Designing a small helical binder against a Bacillota serine acetyltransferase

A phenylalanine projects from a helix of this Bacillota serine acetyltransferase, flanked by arginines on one side and by methionine, leucines and a second phenylalanine on the other. This part-charged, part-oily patch was the site for a 70-residue minibinder. All structures here were computed, and each effect on binding was estimated from those models rather than measured.

Target sequence: MKHKSEEKKSILIKLYRMYRFLYIHHFRILTSIIYKLTCLLLGCYIPPTVDLGSGVNFGHPIGIVIHQNSKVGKNTIIYQNVTLGRKDRSNQLAPIIGDNCIIGAGACILGNVVIGKNVTVGANAVVVTDIPDGCTVVGVPGKIIKGLQKNE

Starting binder: SLEDALMDFFARIIKVAVAHRERNGYDENAEAAFQILFTAARKLFPSRFGGYDPDDPDDLERFIDIMANQ

Co-folded model of the target and the binder:
Amino acid sequence: MKHKSEEKKSILIKLYRMYRFLYIHHFRILTSIIYKLTCLLLGCYIPPTVDLGSGVNFGHPIGIVIHQNSKVGKNTIIYQNVTLGRKDRSNQLAPIIGDNCIIGAGACILGNVVIGKNVTVGANAVVVTDIPDGCTVVGVPGKIIKGLQKNE
Amino acid sequence: SLEDALMDFFARIIKVAVAHRERNGYDENAEAAFQILFTAARKLFPSRFGGYDPDDPDDLERFIDIMANQ
């Protein structure tokens, strides 16, 4: 039931969509102003270079940090204090999150990690390895507790 | 005037968003730009748009049409 798309769209996703649009169409100064004000006022870090798929939403914006090369699939929900970061070993490699995921509050997904579709990442989990479609991962380090085989 | 300059700048962004919508169809980034600019325009240009309903999609489309044809 907590996967329902009945949740009100966060002000963060609305503002992100605006400064992402401005970024893509080369309104550089306005992009910078709106992006920086958004992040300052909401207590988050989501650069305009981040690719958030359609239907992506946030629980609460506070403490969300998304690295500039990250990609998040359609209809994924990201809760407060989530970090999508990269490791220092490769400047190009950041997490790629699949469609229809739930990223629990305080979770950290770090490095060149591919999260499949329909994955649930538990609150405060630390994920540093790829997670297959349909899995639930929890803990530090993240361990798959459900869904290692394909579900219908 | 300052009002005219701001309105021209809004129109420029709206025209880009309209062209994007025509090429690519529905896009959440462009729709957010439409909504935010409409909300701002109602407050910044009250003589033109102050009577528009921010939650009425027909008023939003009228705003878009006016700005895109400016």

The binder began with two helices against the site. From the first, Val16, Ala17 and His20 met that projecting target residue, Phe21, while Phe9, Arg12, Ile13 and Val16 covered target Phe27. From the second, Asn29, Ala30 and Ala33 also met Phe21, Ile36 and Leu37 lay against target Met18, and Glu28 formed a salt bridge with target Arg17. Each round mutated the running best, initially this starting design.

Round 1 tried Asn29Asp + Leu60Arg, and the modelled interaction got much weaker. Asp29 kept the asparagine's contacts with target Arg17, Arg20 and Phe21 and added a salt bridge to Arg17. Position 60, on the binder's third helix, had no steady target contact in either form. Elsewhere, binder Glu28 gained a salt bridge to target Lys9 but left Ser54, binder Ala33 reached Met18, and binder His20 lost His25. New charge pairs did not ensure a better design, and either mutation could have been responsible.

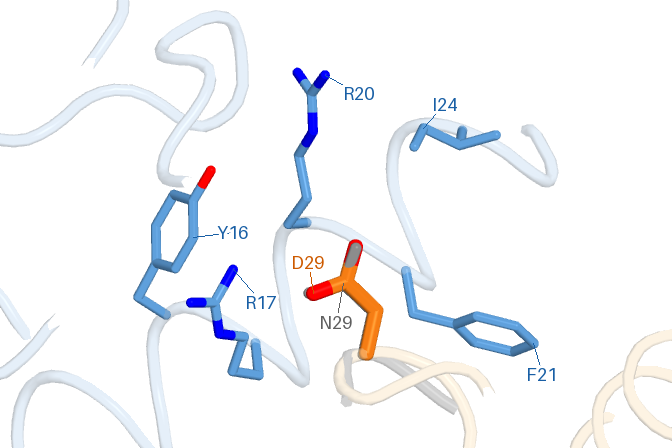
Asn29Asp beside target Arg17, Arg20 and Phe21, with the old side chain gray, the new one orange and target residues blue. These views use one predicted model apiece and draw its polar contacts as dashes; the text follows the consensus of the predictions, so the two can differ.

In round 2, Asn29Asp + Arg42Val was predicted to diminish binding sharply. Asp29 again paired with target Arg17, while neither arginine nor valine at position 42 of the second helix engaged the target. The contacts did not explain the drop.

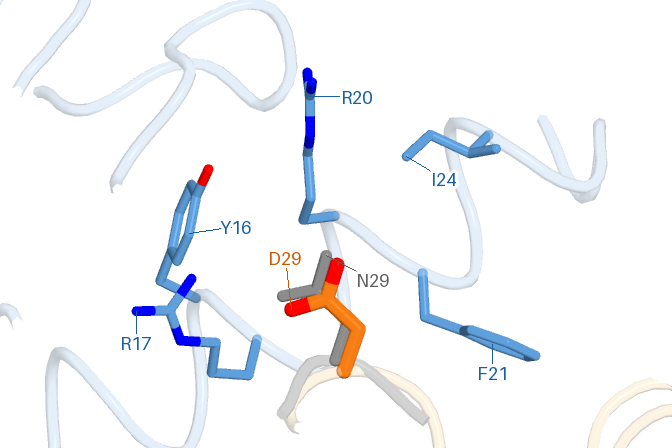
Asn29Asp with target Tyr16, Arg17, Arg20, Phe21 and Ile24.

His20Leu, in round 3, was predicted to be strongly deleterious. The histidine had rested against target Phe21 and His25, and with leucine the complex could not be modelled reliably. A flat, partly polar ring may suit these aromatic neighbours better than a branched aliphatic side chain.

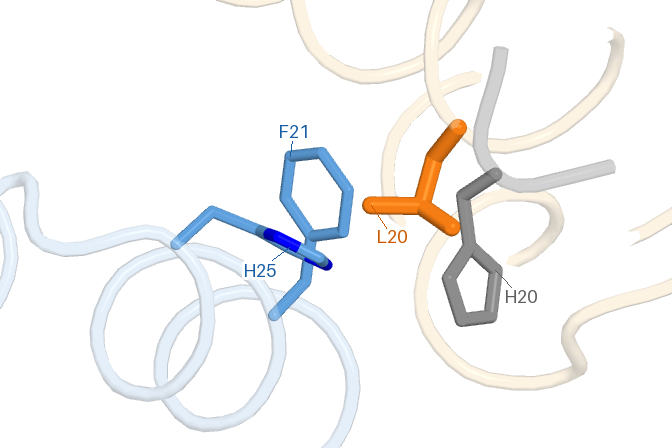
His20Leu next to target Phe21 and His25.

Round 4 combined Asn29Asp + Ala40Leu and greatly weakened the modelled interaction. The salt bridge to target Arg17 reappeared, position 40 stayed off the target, and binder Ala33 lost touch with Phe21. Asp29 had now accompanied large losses with three different partners, making it the likely cause, although it was never tested alone. Placing a carboxylate against Phe21, right beside the binder's acidic Glu28, may have cost more than the salt bridge returned.

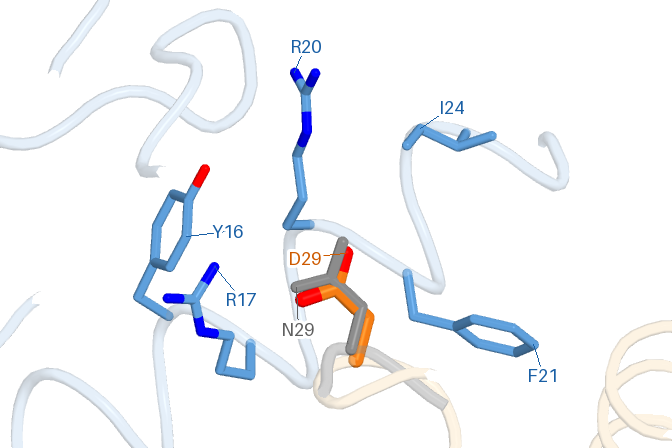
Asn29Asp near target Arg17, Arg20 and Phe21.

With Glu28Asp + Asn29Arg in round 5, predicted binding fell steeply, and the binder's placement became uncertain. Glu28 had reached target Arg17 and Ser54 and hydrogen-bonded to the backbone of Gly55. Aspartate might be too short for that span, and an arginine at 29 would face target Arg17 and Arg20, inviting repulsion. The two effects could not be separated.

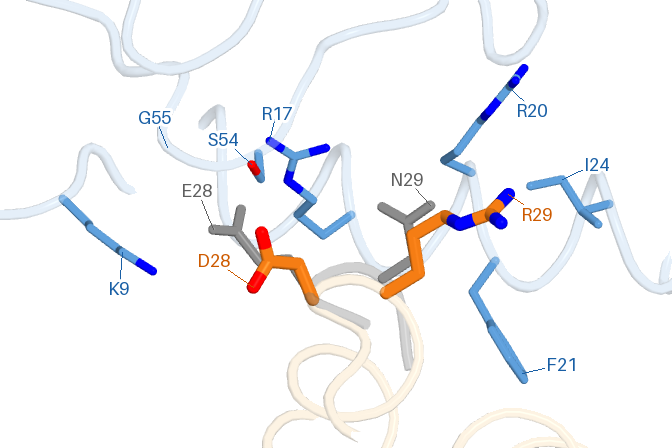
Glu28Asp + Asn29Arg laid onto the earlier design's pose, near target Arg17, Arg20, Ser54 and Gly55.

Round 6, Ile36Asp, left the modelled interaction far weaker. Ile36 had packed against target Met18, and the variant had no dependable binding geometry. Aspartate probably removed useful hydrophobic surface while forcing a charge against the methionine.

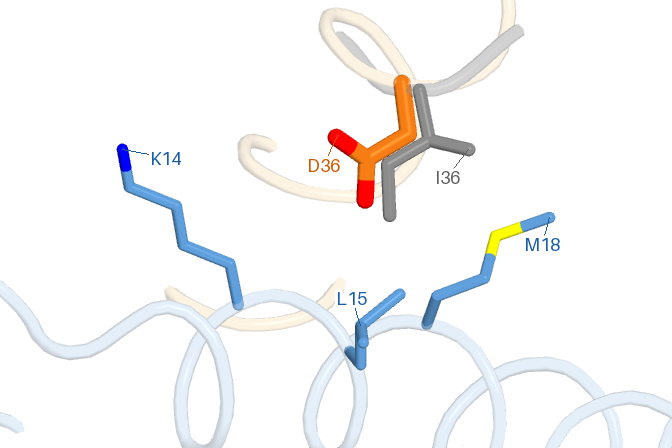
Ile36Asp laid onto the earlier design's pose, with target Lys14, Leu15 and Met18.

Ile36Lys + Leu37Phe followed in round 7 and was also predicted to be highly deleterious. Both original residues had touched target Met18, and the new model was too uncertain to assign contacts. Together with round 6, this suggested that position 36 disfavors either charge, though the bulkier Phe37 may have contributed.

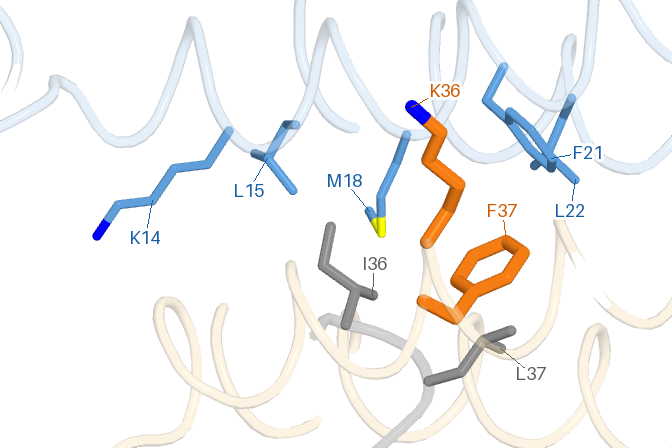
Ile36Lys + Leu37Phe by target Lys14, Leu15, Met18 and Leu22.

In round 8, Val16Ile + Ala32Leu was predicted to diminish binding severely. Val16 had sat among target Phe21, His25 and Phe27, and Ala32 against Arg17. No convincing arrangement emerged for the variant. Both mutations added bulk at existing contacts, so crowding at one or both was a plausible reason.

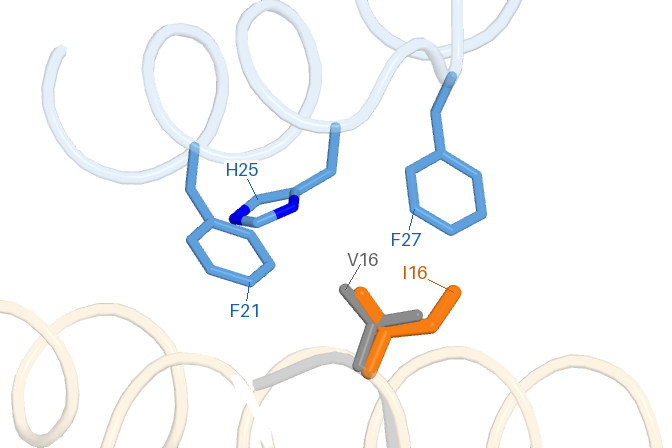
Val16Ile laid onto the earlier design's pose, among target Phe21, His25 and Phe27.

Round 9 tested Glu28Lys alone, and the modelled interaction became much weaker, with no trustworthy docking. The mutation put a positive charge where glutamate had paired with target Arg17, and removed the carboxylate able to accept a backbone hydrogen bond from Gly55. This was the clearest evidence that Glu28 anchored the polar end of the site.

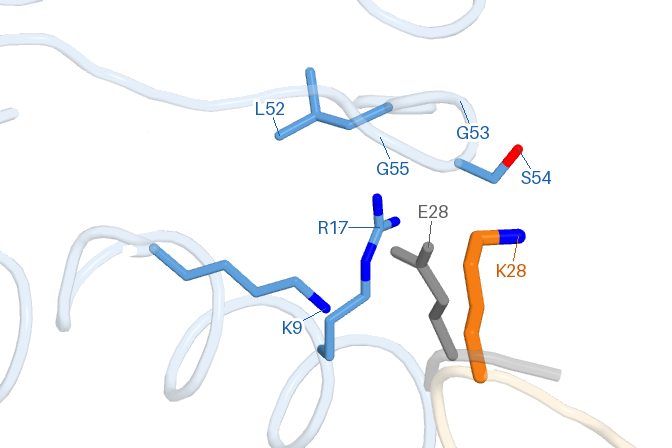
Glu28Lys with target Lys9, Arg17, Ser54 and Gly55.

Arg23Leu, in round 10, was predicted to be deleterious, though less drastically. Neither residue at this first-helix position held a steady target contact, so the interface offered no explanation. The position may simply prefer a polar, water-facing side chain.

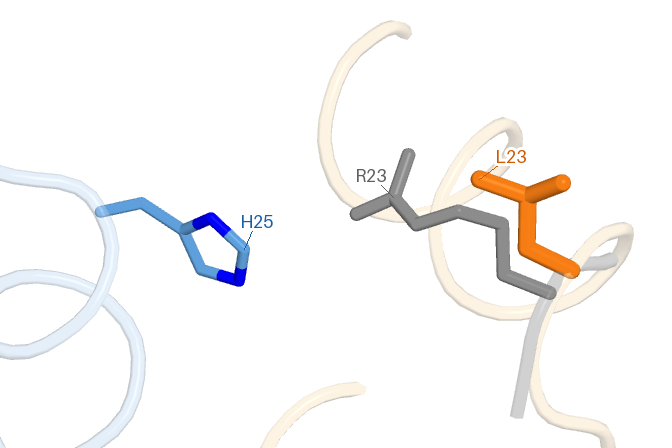
Arg23Leu shown with target His25.

Round 11 introduced Ala33Glu, and predicted binding dropped heavily. Ala33 had lain against target Phe21, and the glutamate variant could not be placed with confidence. A carboxylate there would probably have to shed its water to enter a hydrophobic contact, with little in return.

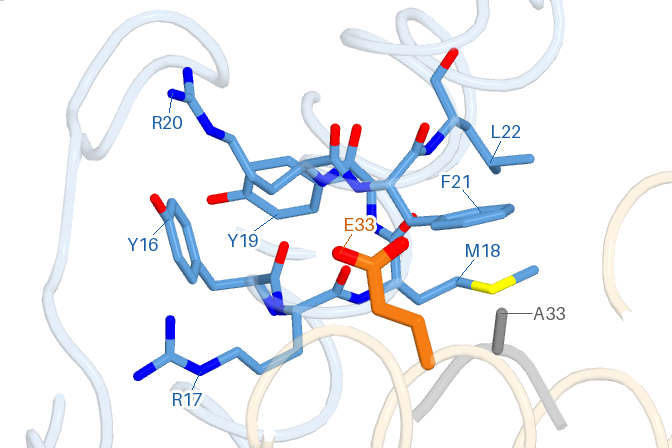
Ala33Glu laid onto the earlier design's pose, near target Arg17, Met18, Phe21 and Leu22.

In round 12, Asn24His + Gln35Glu was predicted to boost binding, and the variant became the running best. Position 24 in the first helix and position 35 in the second lacked steady target contacts before and after. Extra negative charge might complement this basic site from a distance, but the contacts did not account for the gain, and neither mutation could be credited alone.

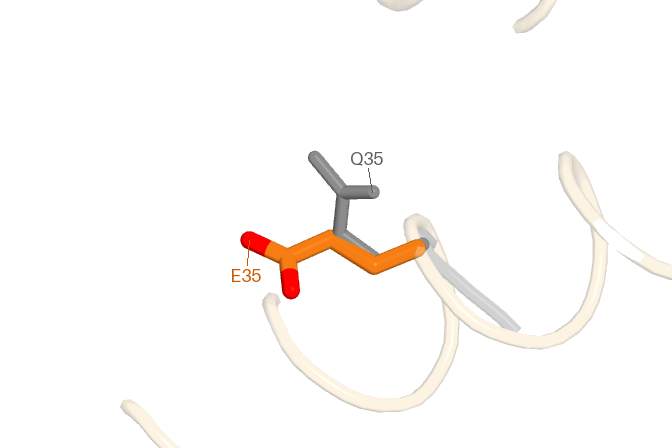
Gln35Glu, with no target residue close enough to be drawn.

Round 13 tried Glu28Tyr + Asn29Asp, which made the modelled interaction far weaker than that of the new running best. The binder's position was again unresolved. Tyrosine could not reproduce the glutamate's salt bridge to target Arg17, and an acid one position along evidently did not rescue the design.

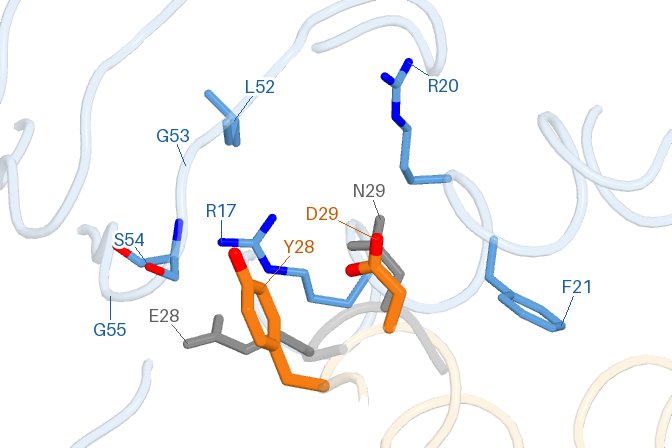
Glu28Tyr + Asn29Asp beside target Arg17, Phe21, Ser54 and Gly55.

Phe9Asn + Arg12Lys, in round 14, was predicted to be neutral and was not carried forward. In the running best, Phe9 touched only target Leu30, and asparagine gave up that contact. Lys12 lay against target Phe27 as the arginine had, presumably through its similar aliphatic stem. This edge of the interface appeared tolerant.

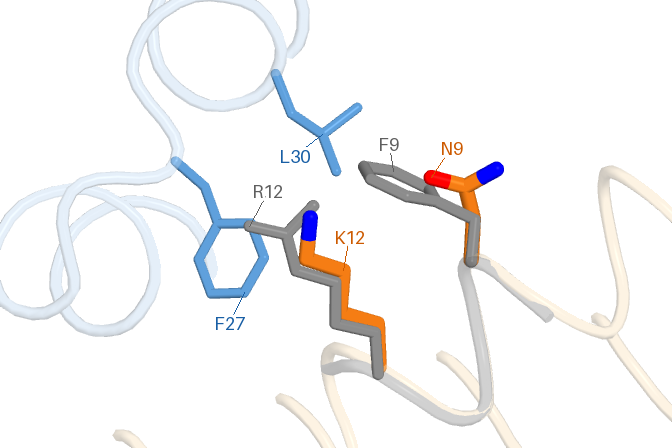
Phe9Asn + Arg12Lys near target Phe27 and Leu30.

With Ala33Val in round 15, the modelled interaction got stronger, and the mutation joined the running best. Alanine had touched target Phe21, whereas valine reached both Phe21 and Met18, although binder Leu37 lost its contact with that methionine. Valine's extra methyl groups probably filled the space between these target residues without the charge that glutamate had brought in round 11.

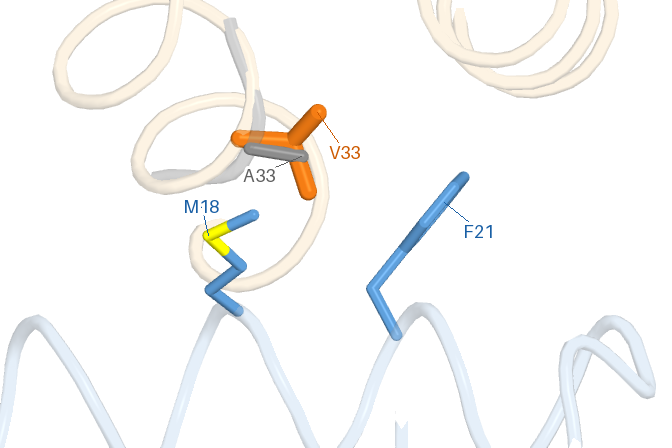
Ala33Val against target Met18 and Phe21.

Round 16 paired Phe9Leu + Thr39Ala, which was predicted to be beneficial, and both were kept. Leu9 only grazed target Leu30, where phenylalanine had packed against it, and position 39 made no steady target contact either way. Added packing therefore did not explain the gain. Leucine and alanine both favor helices, so a steadier binder fold was one possibility, but their contributions were not separated.

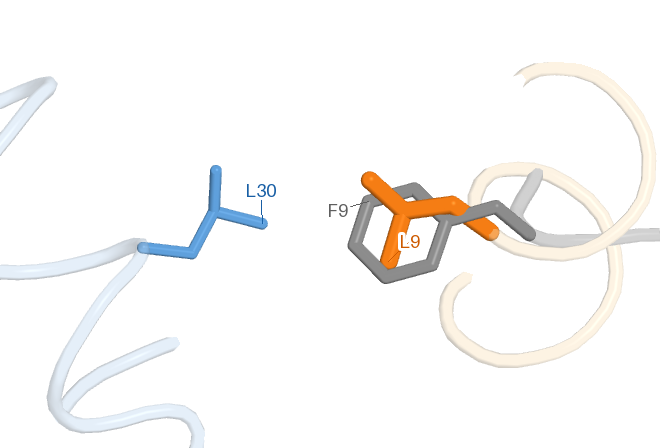
Phe9Leu beside target Leu30.

Arg23Glu, in round 17, left predicted binding essentially unchanged, and Arg23 stayed. Neither side chain engaged the target. Tolerance of a charge reversal, set against the loss with leucine in round 10, suggested that polarity mattered more here than the sign of the charge.

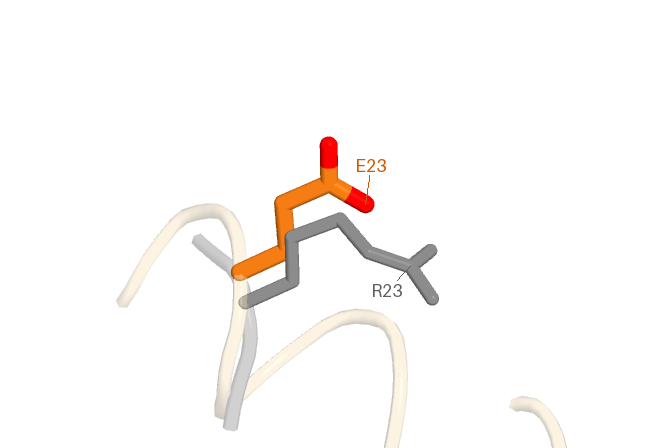
Arg23Glu, with no target residue near enough to appear.

In round 18, Glu28Leu + Val33Tyr was predicted to diminish binding and was set aside. The binder adopted a different pose. Leu28 lacked the glutamate's links to target Arg17, Ser54 and Gly55 and merely brushed Ile29, while Tyr33 lay on target Ile29, Leu30 and Ile33 instead of Met18 and Phe21. Loss of the polar anchor, a ring too large for the valine's space, or both could have driven the shift.

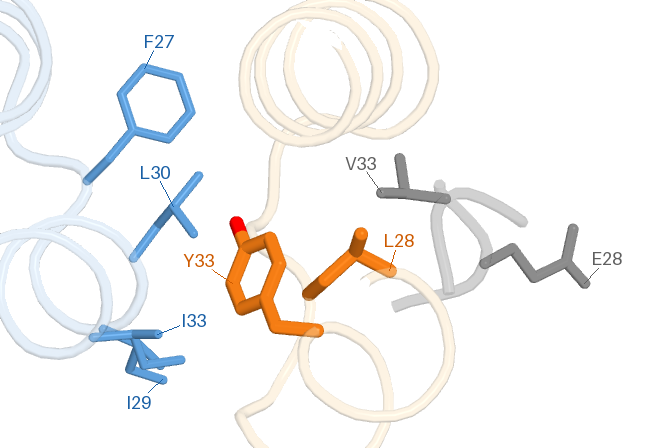
Glu28Leu + Val33Tyr with the old binder laid onto the new pose, near target Phe27, Ile29, Leu30 and Ile33.

The best design overall came from round 16 and carried Phe9Leu + Asn24His + Ala33Val + Gln35Glu + Thr39Ala. Its interface was modelled with confidence, and its predicted binding was far stronger than that of the starting design.

Final binder: SLEDALMDLFARIIKVAVAHRERHGYDENAEAVFEILFAAARKLFPSRFGGYDPDDPDDLERFIDIMANQ

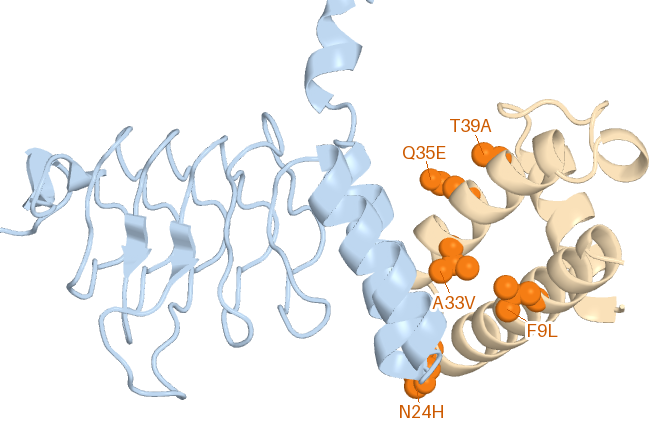
The whole final complex, with the target pale blue, the binder pale orange and the side chains that differ from the start as orange spheres.

For this target, the predictions favor a close, uncharged surround for Phe21, supplied by binder Val16, Ala17, His20, Asn29, Ala30 and Val33. Position 33 did best with a compact hydrophobic side chain spanning target Met18 and Phe21, and position 20 preferred histidine to leucine. Hydrophobic residues continued the interface on either side, with binder Ile13 on target Leu22 and Phe27, and binder Ile36 on target Leu15 and Met18. At the polar end, the models favor glutamate at 28, reaching target Arg17 and the Gly55 backbone, with a neutral asparagine beside it and a small Ala32 against Arg17.

They disfavor charge at binder positions 33 and 36 and leucine at 23. Every variant that replaced Glu28 or put a charge at 29 fared worse, as did enlarging 16 and 32 together, though most of that evidence came from paired mutations. Binder positions 9 and 12 appeared more flexible, and the gains involving 24, 35 and 39 suggest that residues away from the contact surface can also improve predicted binding.